# Side-chain substitutions in a minibinder for a glutaredoxin domain-containing protein

The target is a glutaredoxin domain-containing protein from commelinids.

Target sequence: MQGGGGVSCAVAGEAPVVGPGPRRLGLTIDPAGDVEAPEERIGRLVRESPVVIFARRGCCMCHVMRRLLAAVGAHATVIELEEAAEEAAASAAAAAAVPALFVGGAPVGGLDGLMGLHLSGRLVPRLREVGALYG

Starting binder sequence: MEDMTIEEIIEELEKLKKENSGNPEIKKLLDIFIKTAKKYMKNPDNKRRILKKMKEFVKIIIETIKEILEEESN

The predicted pose of the binder on its target:
């Protein structure tokens, strides 16, 4: 049964094309070879870290927000987005635009939202509740 | 020296905004911070606590702006 006539179809569509970005652990299992829809990617990334900021590359305001969170003991995960995904991320965070902050999967908004939590005394307790602080 | 009042802090931030009016990112950052700070200082029960928390953030914002400006001068 070696006549080179492999009747197995498993060979024909097996080689998934993996781009530079989605080559790692969670992105290498792509059942259709397509990238995730923006809202699905945003939802997954928000669930993977207790503090998430979505921002444009080189965003000054995002840099400030990350440092403000670090000063109160939280490490923010910054996710850089291309233009096509910015509106979806901002809408999900209830922000007018990126940078968009989530804490424990819940929308906070932008810099104004982060500041509001801090100045009202709610930021540190909220971070503690979601397990983002270490004392 | 760390006895700045809320009005002195806002005044310092307004000056910094004017000095950086040619940088729209820095201007927007400071506009948001100043507007939010004024909103929260209207509550008399929290003035002392809010001022303390604001000073923490003001220091970080000023340091970050300095770093941005130094990168631009390269």
């Amino acid at each position: 049964m070696q006549g080179g006539g492999g009747v197995s179809c498993a060979v024909a569509g097996e080689a998934p094309v993996v781009g530079p970005g989605p080559r790692r652990l969670g992105l290498t299992i792509d059942p259709a070879g397509d990238v995730e829809a923006p809202e699905e990617r945003i939802g997954r990334l928000v669930r993977e870290s207790p503090v998430v900021i979505f921002a444009r590359r080189g965003c000054c305001m995002c840099h400030v927000m990350r440092r403000l969170l670090a000063a109160v003991g939280a490490h923010a995960t910054v996710i850089e987005l291309e233009e096509a995904a910015e509106e979806a991320a901002a809408s999900a965070a209830a922000a007018a635009a990126v940078p968009a902050l989530f804490v424990g999967g819940a929308p906070v908004g932008g810099l104004d939202g982060l500041m509001g939590l801090h100045l009202s005394g709610r930021l540190v307790p909220r971070l503690r509740e979601v397990g983002a602080l270490y004392g | 020296m760390e006895d700045m009042t809320i009005e002195e802090i806002i005044e310092e931030l307004e000056k910094l905004k004017k000095e950086n009016s040619g940088n729209p990112e820095i201007k927007k950052l400071l506009d948001i911070f100043i507007k939010t700070a004024k909103k929260y200082m209207k509550n008399p029960d929290n003035k002392r606590r809010i001022l303390k928390k604001m000073k923490e953030f003001v220091k970080i914002i000023i340091e970050t702006i300095k770093e941005i400006l130094e990168e631009e001068s390269n």

Every structure and effect described here comes from computational prediction, and none has been measured.

## 1. Ala37Ile and Glu67Asp

The first candidate, with Ala37Ile and Glu67Asp, finishes level with the starting design in the prediction. On binder helix 2, Ile37 only grazes the target's Met115, much as alanine did. On helix 3, the shorter Asp67 preserves the salt bridge to target Arg67, although binder Glu56 loses its hydrogen bond to target His118. The starting design remains the current lead.

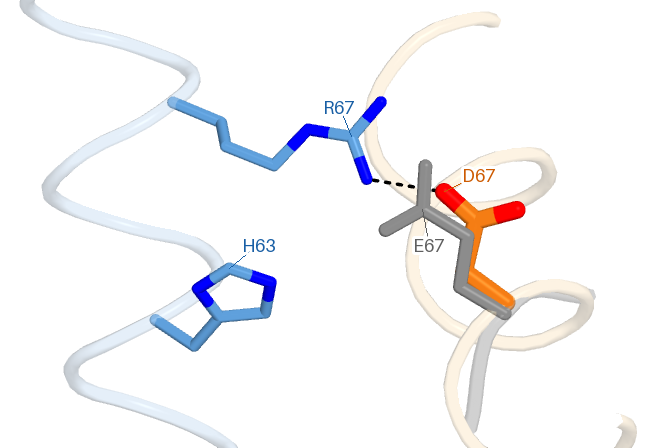
Glu67Asp beside target His63 and Arg67, with the old side chain in gray, the new one in orange and target residues in blue. Throughout, dashed lines are the polar contacts of just the one model drawn; the text follows the consensus of the predictions, so the two can differ.

## 2. Leu29Val and Tyr40Asp

Combining Leu29Val with Tyr40Asp puts the candidate behind, and both are dropped. In helix 2, Val29 keeps leucine's contact with target Val64 and adds Met61 and Leu111. Asp40, however, hardly reaches the target's Gly116, Leu119 and Ser120, which tyrosine covered, and binder Ile50 leaves Leu119. Replacing a broad ring with a small charged group on this largely nonpolar surface is the likelier cost.

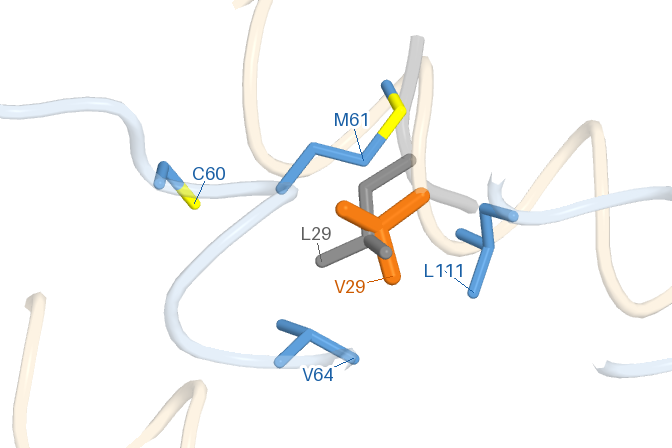
Leu29Val with target Cys60, Met61, Val64 and Leu111.

## 3. Leu29Phe and Glu67Asp

Leu29Phe with Glu67Asp makes no appreciable difference, so the current lead stands. The ring extends binder position 29 from target Val64 to Cys60 and Met61, and Asp67 again pairs with target Arg67. Binder Ile50 and Thr64 lose contact with target Leu119 and His63, respectively. There appears to be room for a larger hydrophobic residue at 29, without an evident reward.

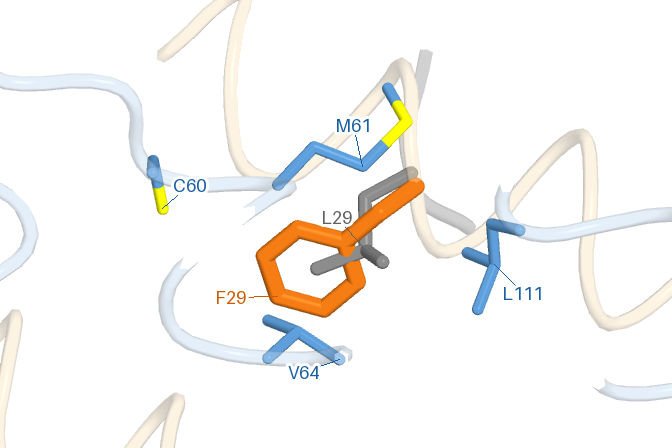
Leu29Phe with target Cys60, Met61, Val64 and Leu111.

## 4. Glu71Ala

The prediction is essentially unchanged by Glu71Ala, which is not retained. Near the end of binder helix 3, neither side chain makes lasting contact with the target, which probably explains why the charge is dispensable.

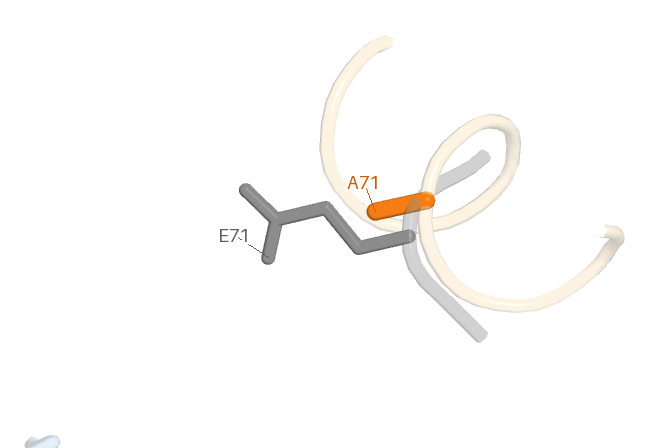
Glu71Ala, with no target residue near enough to be drawn.

## 5. Glu25Asp, Thr36Asp and Glu67Ser

A candidate carrying Glu25Asp, Thr36Asp and Glu67Ser comes out far behind and is discarded. Binder Asp25 still meets target Cys60, but Ser67 gives up the salt bridge to target Arg67. Where Thr36 rested on the target's Met115, Asp36 only brushes Met115 and Leu119. A carboxylate beside these greasy side chains is plausibly costly, as is the lost ion pair, but their shares cannot be separated.

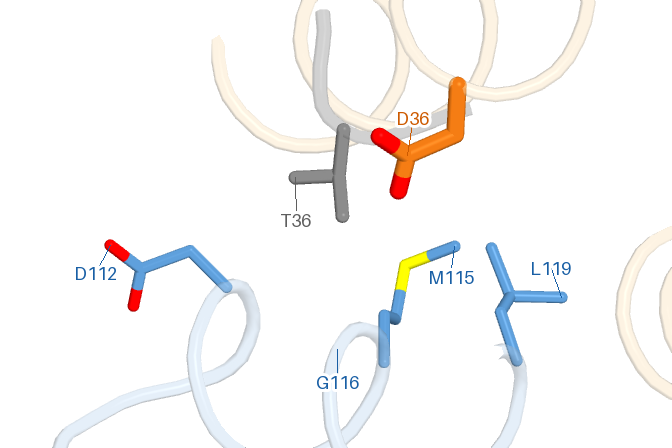
Thr36Asp with target Asp112, Met115, Gly116 and Leu119.

## 6. Glu63Asp

Glu63Asp leaves the candidate on a par with the current lead and is not adopted. The shortened helix 3 side chain trades its salt bridge with target Arg67 for a marginal contact. Binder Glu67 also pairs with that arginine, which may make the loss affordable.

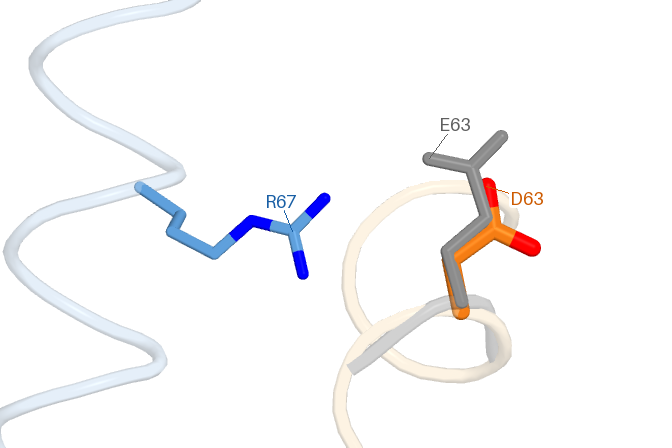
Glu63Asp with target Arg67.

## 7. Ile60Val

With Ile60Val the candidate neither gains nor loses ground, and isoleucine stays. The smaller residue in helix 3 still lies against target Arg67 and Leu68 but no longer reaches Ala71, while binder Phe57 picks up target Leu114. The Ala71 contact seems to be expendable.

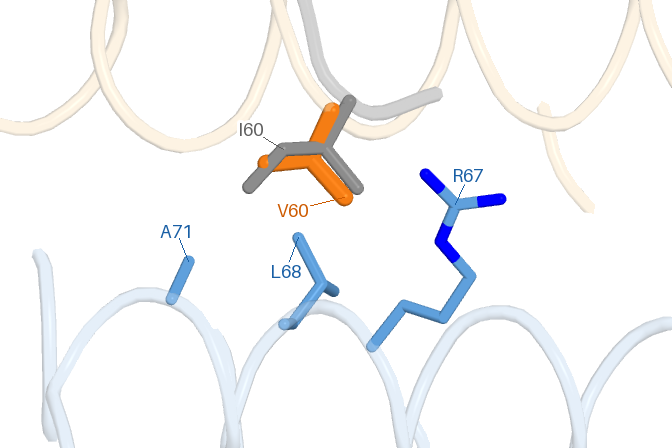
Ile60Val with target Arg67, Leu68 and Ala71.

## 8. Glu25Lys, Ile50Leu and Lys53Arg

Together, Glu25Lys, Ile50Leu and Lys53Arg come out ahead in the prediction, and this candidate becomes the current lead. Binder Lys25 and Leu50 keep their predecessors' contacts with target Cys60 and Leu119, respectively. Like lysine, Arg53 lies along the target's His118 and Leu119, but it also reaches Gly121 and adds hydrogen bonds involving the backbone at His118 and Leu119. Binder Glu67 gains a hydrogen bond to target His63.

Arginine's guanidinium group suits the free carbonyls at the end of a helix, as found here on the target. That is an attractive explanation, although the substitution is not tested alone.

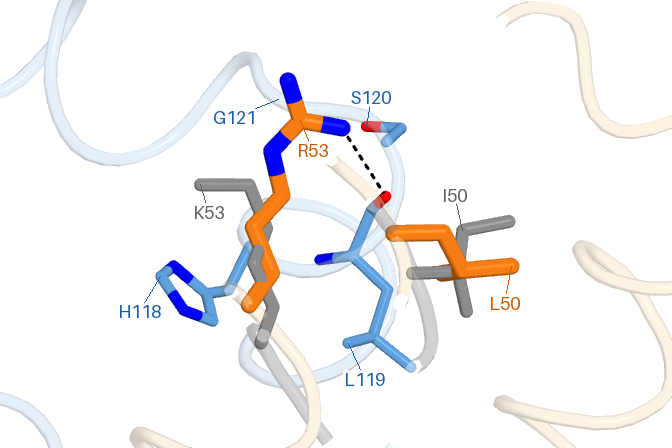
Lys53Arg and Ile50Leu with target His118, Leu119, Ser120 and Gly121.

## 9. Thr64Val

Thr64Val alone moves the candidate ahead and is carried forward. In the current lead, this helix 3 threonine contacts target Val64, whereas its replacement lies against target Arg67. That exchange hardly explains the gain. Valine has a methyl in place of threonine's hydroxyl, so it may be easier to bury between the two proteins.

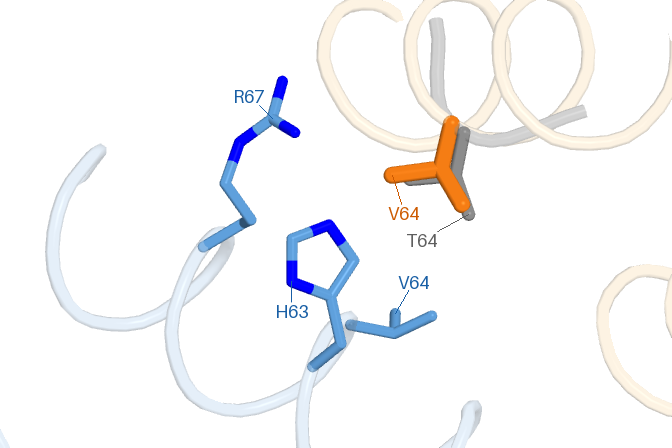
Binder Thr64Val with target His63, Val64 and Arg67.

## 10. Ile32Val, Leu50Ile and Ile68Val

The set Ile32Val, Leu50Ile and Ile68Val draws level with the current lead and is left aside. In helix 2, Val32 keeps target Leu111 and exchanges Asp112 and Met115 for Met61. Binder Ile50 only skims target Leu119, and position 68 remains at the fringe of target Cys60. Binder Leu29 gains target Cys60 and Met61, so neighbors may be compensating for these conservative changes.

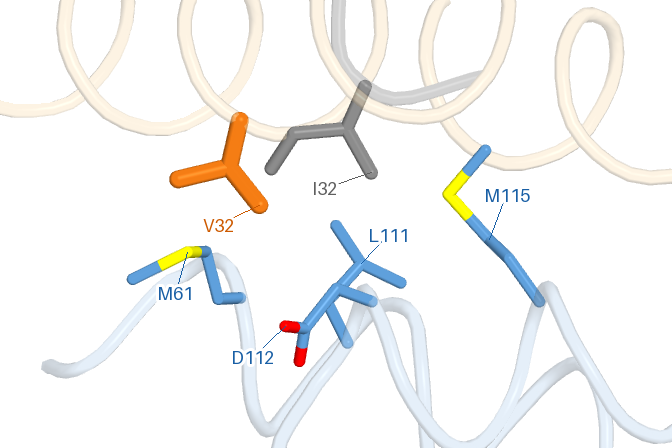
Ile32Val with target Met61, Leu111, Asp112 and Met115.

## 11. Leu29Ala, Ala37Lys and Phe57Gln

Leu29Ala, Ala37Lys and Phe57Gln leave the candidate far behind, and none is kept. Binder Ala29 loses target Val64, while Lys37 brings a charged side chain against target Met115. In helix 3, Gln57 retains the ring's contacts with the target's Leu68, Met115 and His118, adds Leu119 and hydrogen-bonds to the Met115 backbone. That bond evidently does not rescue the combination, which probably suffers from thinner packing and added polarity on a hydrophobic surface.

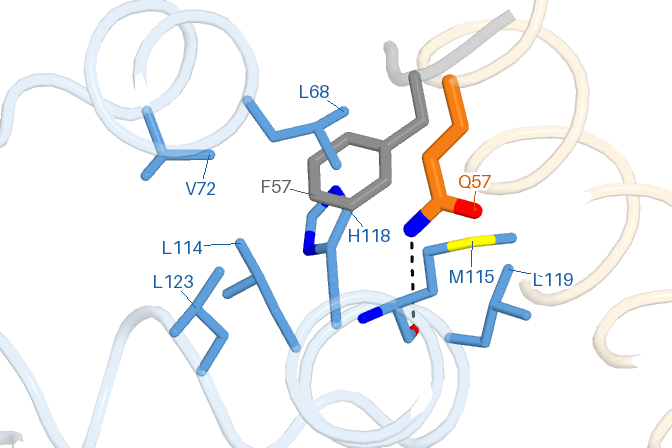
Phe57Gln with target Leu68, Val72, Leu114, Met115, His118, Leu119 and Leu123.

## 12. Phe33Leu, Arg53Gln and Phe57Tyr

The candidate with Phe33Leu, Arg53Gln and Phe57Tyr falls behind and is rejected. Binder Phe33 covered target Met115 and Leu119, but leucine scarcely reaches Met115. Gln53 and Tyr57 each hydrogen-bond to target His118, while arginine's backbone bonds and binder Glu56's bond to His118 disappear. The binder also shifts on the target, making it hard to assign the loss to any one position.

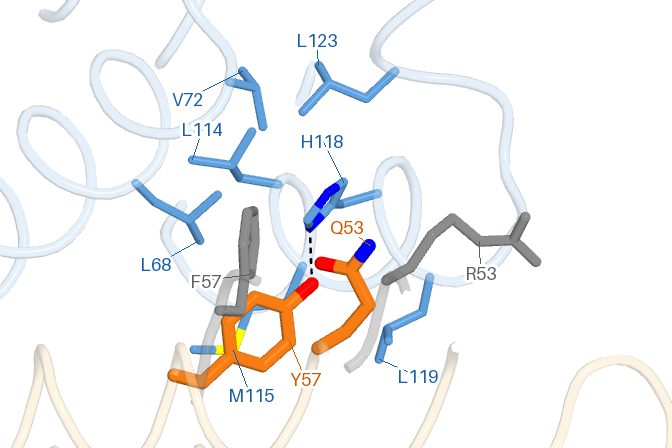
Phe57Tyr and Arg53Gln with target Leu68, Val72, Leu114, Met115, His118, Leu119 and Leu123.

## 13. Ala37Phe and Phe57Leu

Pairing Ala37Phe with Phe57Leu brings the candidate out ahead, making it the current lead. Binder Ala37 was almost out of reach of target Leu119, whereas the ring settles on both Met115 and Leu119. Leu57 preserves the contacts with target Leu68, Met115 and His118 and adds Leu119. The two helices may now enclose this hydrophobic patch more snugly, although neither substitution can be credited separately.

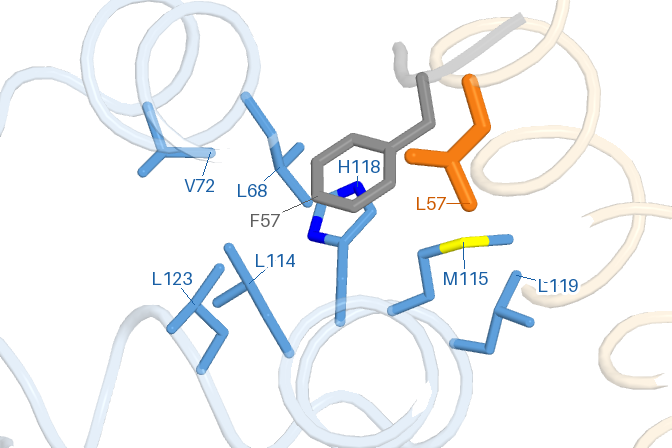
Phe57Leu with target Leu68, Val72, Leu114, Met115, His118, Leu119 and Leu123.

## 14. Ile32Phe, Pro44Val and Arg53Lys

Ile32Phe, Pro44Val and Arg53Lys put the candidate a long way behind, so the current lead is unchanged. Binder Phe32 meets the same target residues as isoleucine (Met61, Leu111 and Asp112), and loop position 44 has no persistent target contact in either form. Lys53 loses the hydrogen bond to the target's Leu119 backbone. The contacts change little for so large a drop; crowding at 32 or a less rigid loop might contribute.

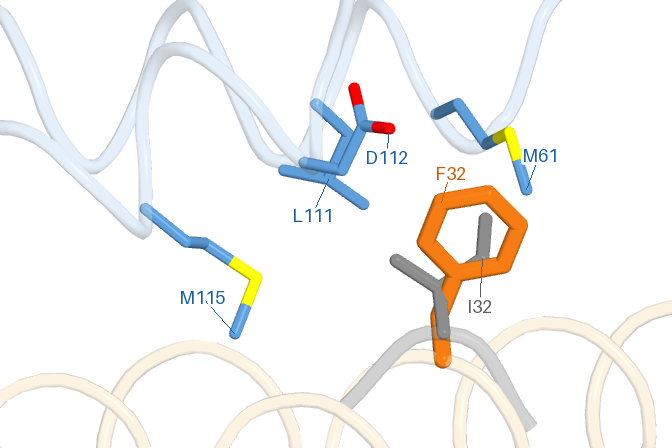
Ile32Phe with target Met61, Leu111, Asp112 and Met115.

## 15. Leu29Glu, Ile32Arg and Phe37Leu

With Leu29Glu, Ile32Arg and Phe37Leu, all in helix 2, the candidate trails by a wide margin and is discarded. Binder Glu29 loses target Val64. Arg32 keeps only target Met61, leaving Leu111 and forming no salt bridge with Asp112. Since Leu37 still contacts target Met115 and Leu119, the charges introduced over nonpolar surface are the more likely cause.

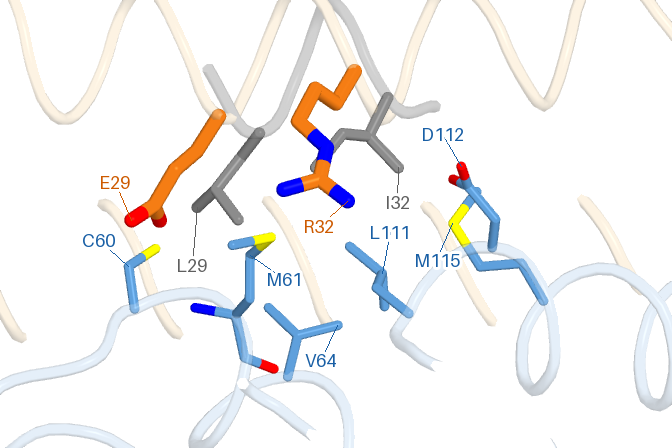
Leu29Glu and Ile32Arg with target Cys60, Met61, Val64, Leu111, Asp112 and Met115.

## 16. Lys25Glu

Reverting binder position 25 by Lys25Glu yields a tie in the prediction, and lysine is kept. Either side chain rests on target Cys60, so charge seems unimportant here. This suggests that the gain in candidate 8 owes more to positions 50 and 53.

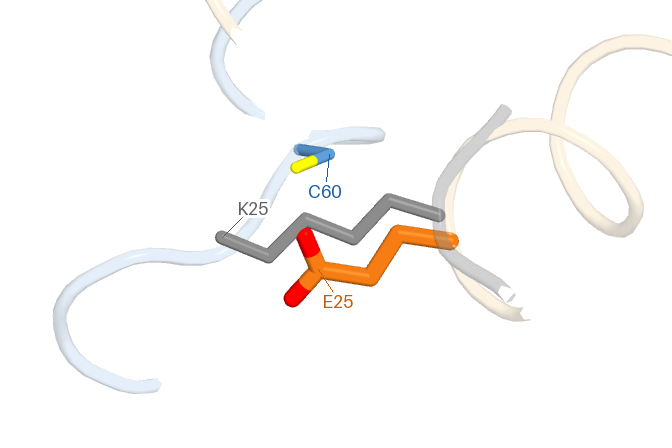
Lys25Glu with target Cys60.

## 17. Tyr40Phe and Glu56Asp

Tyr40Phe with Glu56Asp keeps pace with the current lead without replacing it. Binder Phe40 covers target Gly116 and Leu119, as tyrosine does, and adds Ser120, while Asp56 maintains the hydrogen bond to target His118. At position 40, the ring appears to matter more than the hydroxyl.

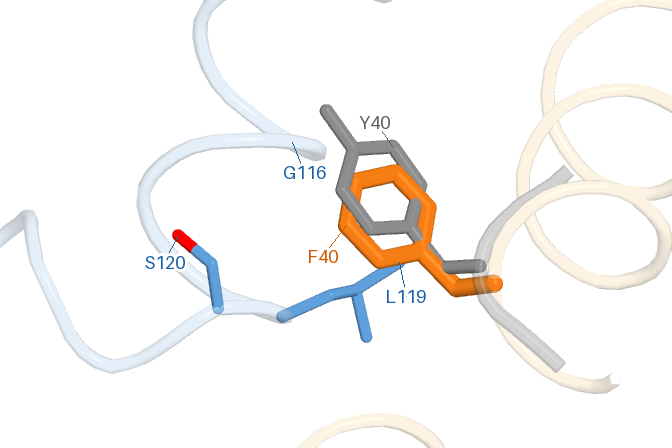
Tyr40Phe with target Gly116, Leu119 and Ser120.

## 18. Glu56Phe and Glu63Asp

Glu56Phe and Glu63Asp together come out about even, and neither is adopted. Binder Phe56 replaces the hydrogen bond to target His118 with packing against Ala71, Val72 and His118, possibly an equal trade. In this background, Asp63 retains the salt bridge to target Arg67.

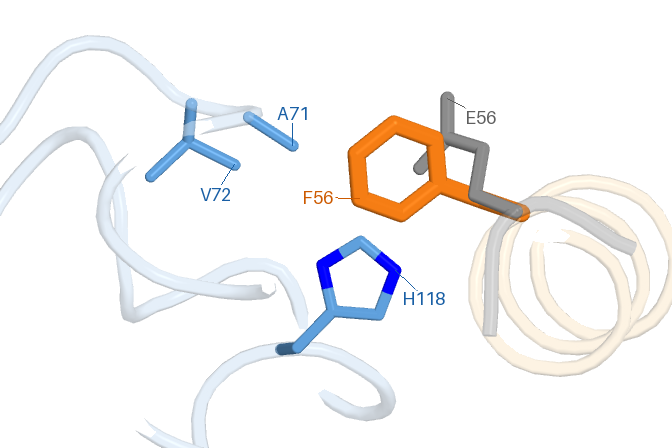
Glu56Phe with target Ala71, Val72 and His118.

## The final design and what the target favors

The best design is candidate 13, which carries Glu25Lys, Ala37Phe, Ile50Leu, Lys53Arg, Phe57Leu and Thr64Val. It comes out far ahead of the starting design, and its interface is predicted with confidence.

Final binder sequence: MEDMTIEEIIEELEKLKKENSGNPKIKKLLDIFIKTFKKYMKNPDNKRRLLKRMKELVKIIIEVIKEILEEESN

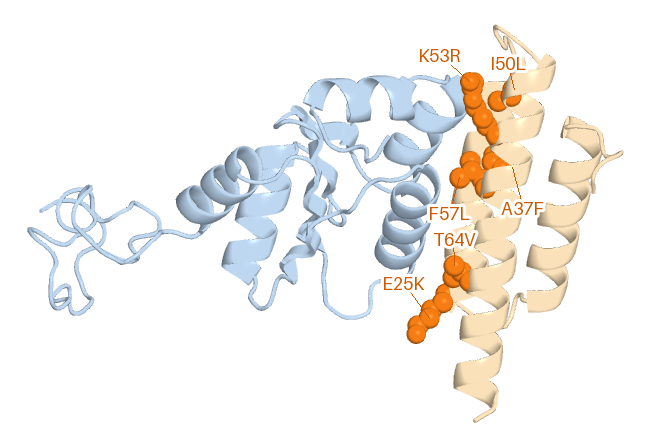
The final complex, with the target in pale blue, the binder in pale orange and side chains that differ from the start as orange spheres.

The predictions favor hydrophobic coverage of the target's Met115 and Leu119, supplied by binder Phe33, Thr36, Phe37, Tyr40, Leu50, Met54 and Leu57. Either aromatic ring serves at 40, and Phe37 and Leu57 are supported as a pair. The adjoining target surface of Met61, Val64, Leu68 and Leu111 suits nonpolar residues at binder positions 29, 32, 60 and 64, with valine preferred to threonine at 64.

At the edges, the predictions favor arginine at binder position 53, within reach of the target's Leu119 backbone, and an acidic residue at 67 to pair with target Arg67. Binder positions 25, 56, 63 and 71 tolerate the changes tried.

Candidates fall behind when they include charged or strongly polar residues at binder positions 29, 32, 36, 37, 40 or 57, less packing at 29 or 33 through alanine or leucine respectively, a ring at 32, or replacement of Arg53. All of these occur in combinations, so the individual penalties are inferred. The pattern to avoid, on these predictions, is giving up hydrophobic packing at the center of the interface, even in exchange for a new hydrogen bond.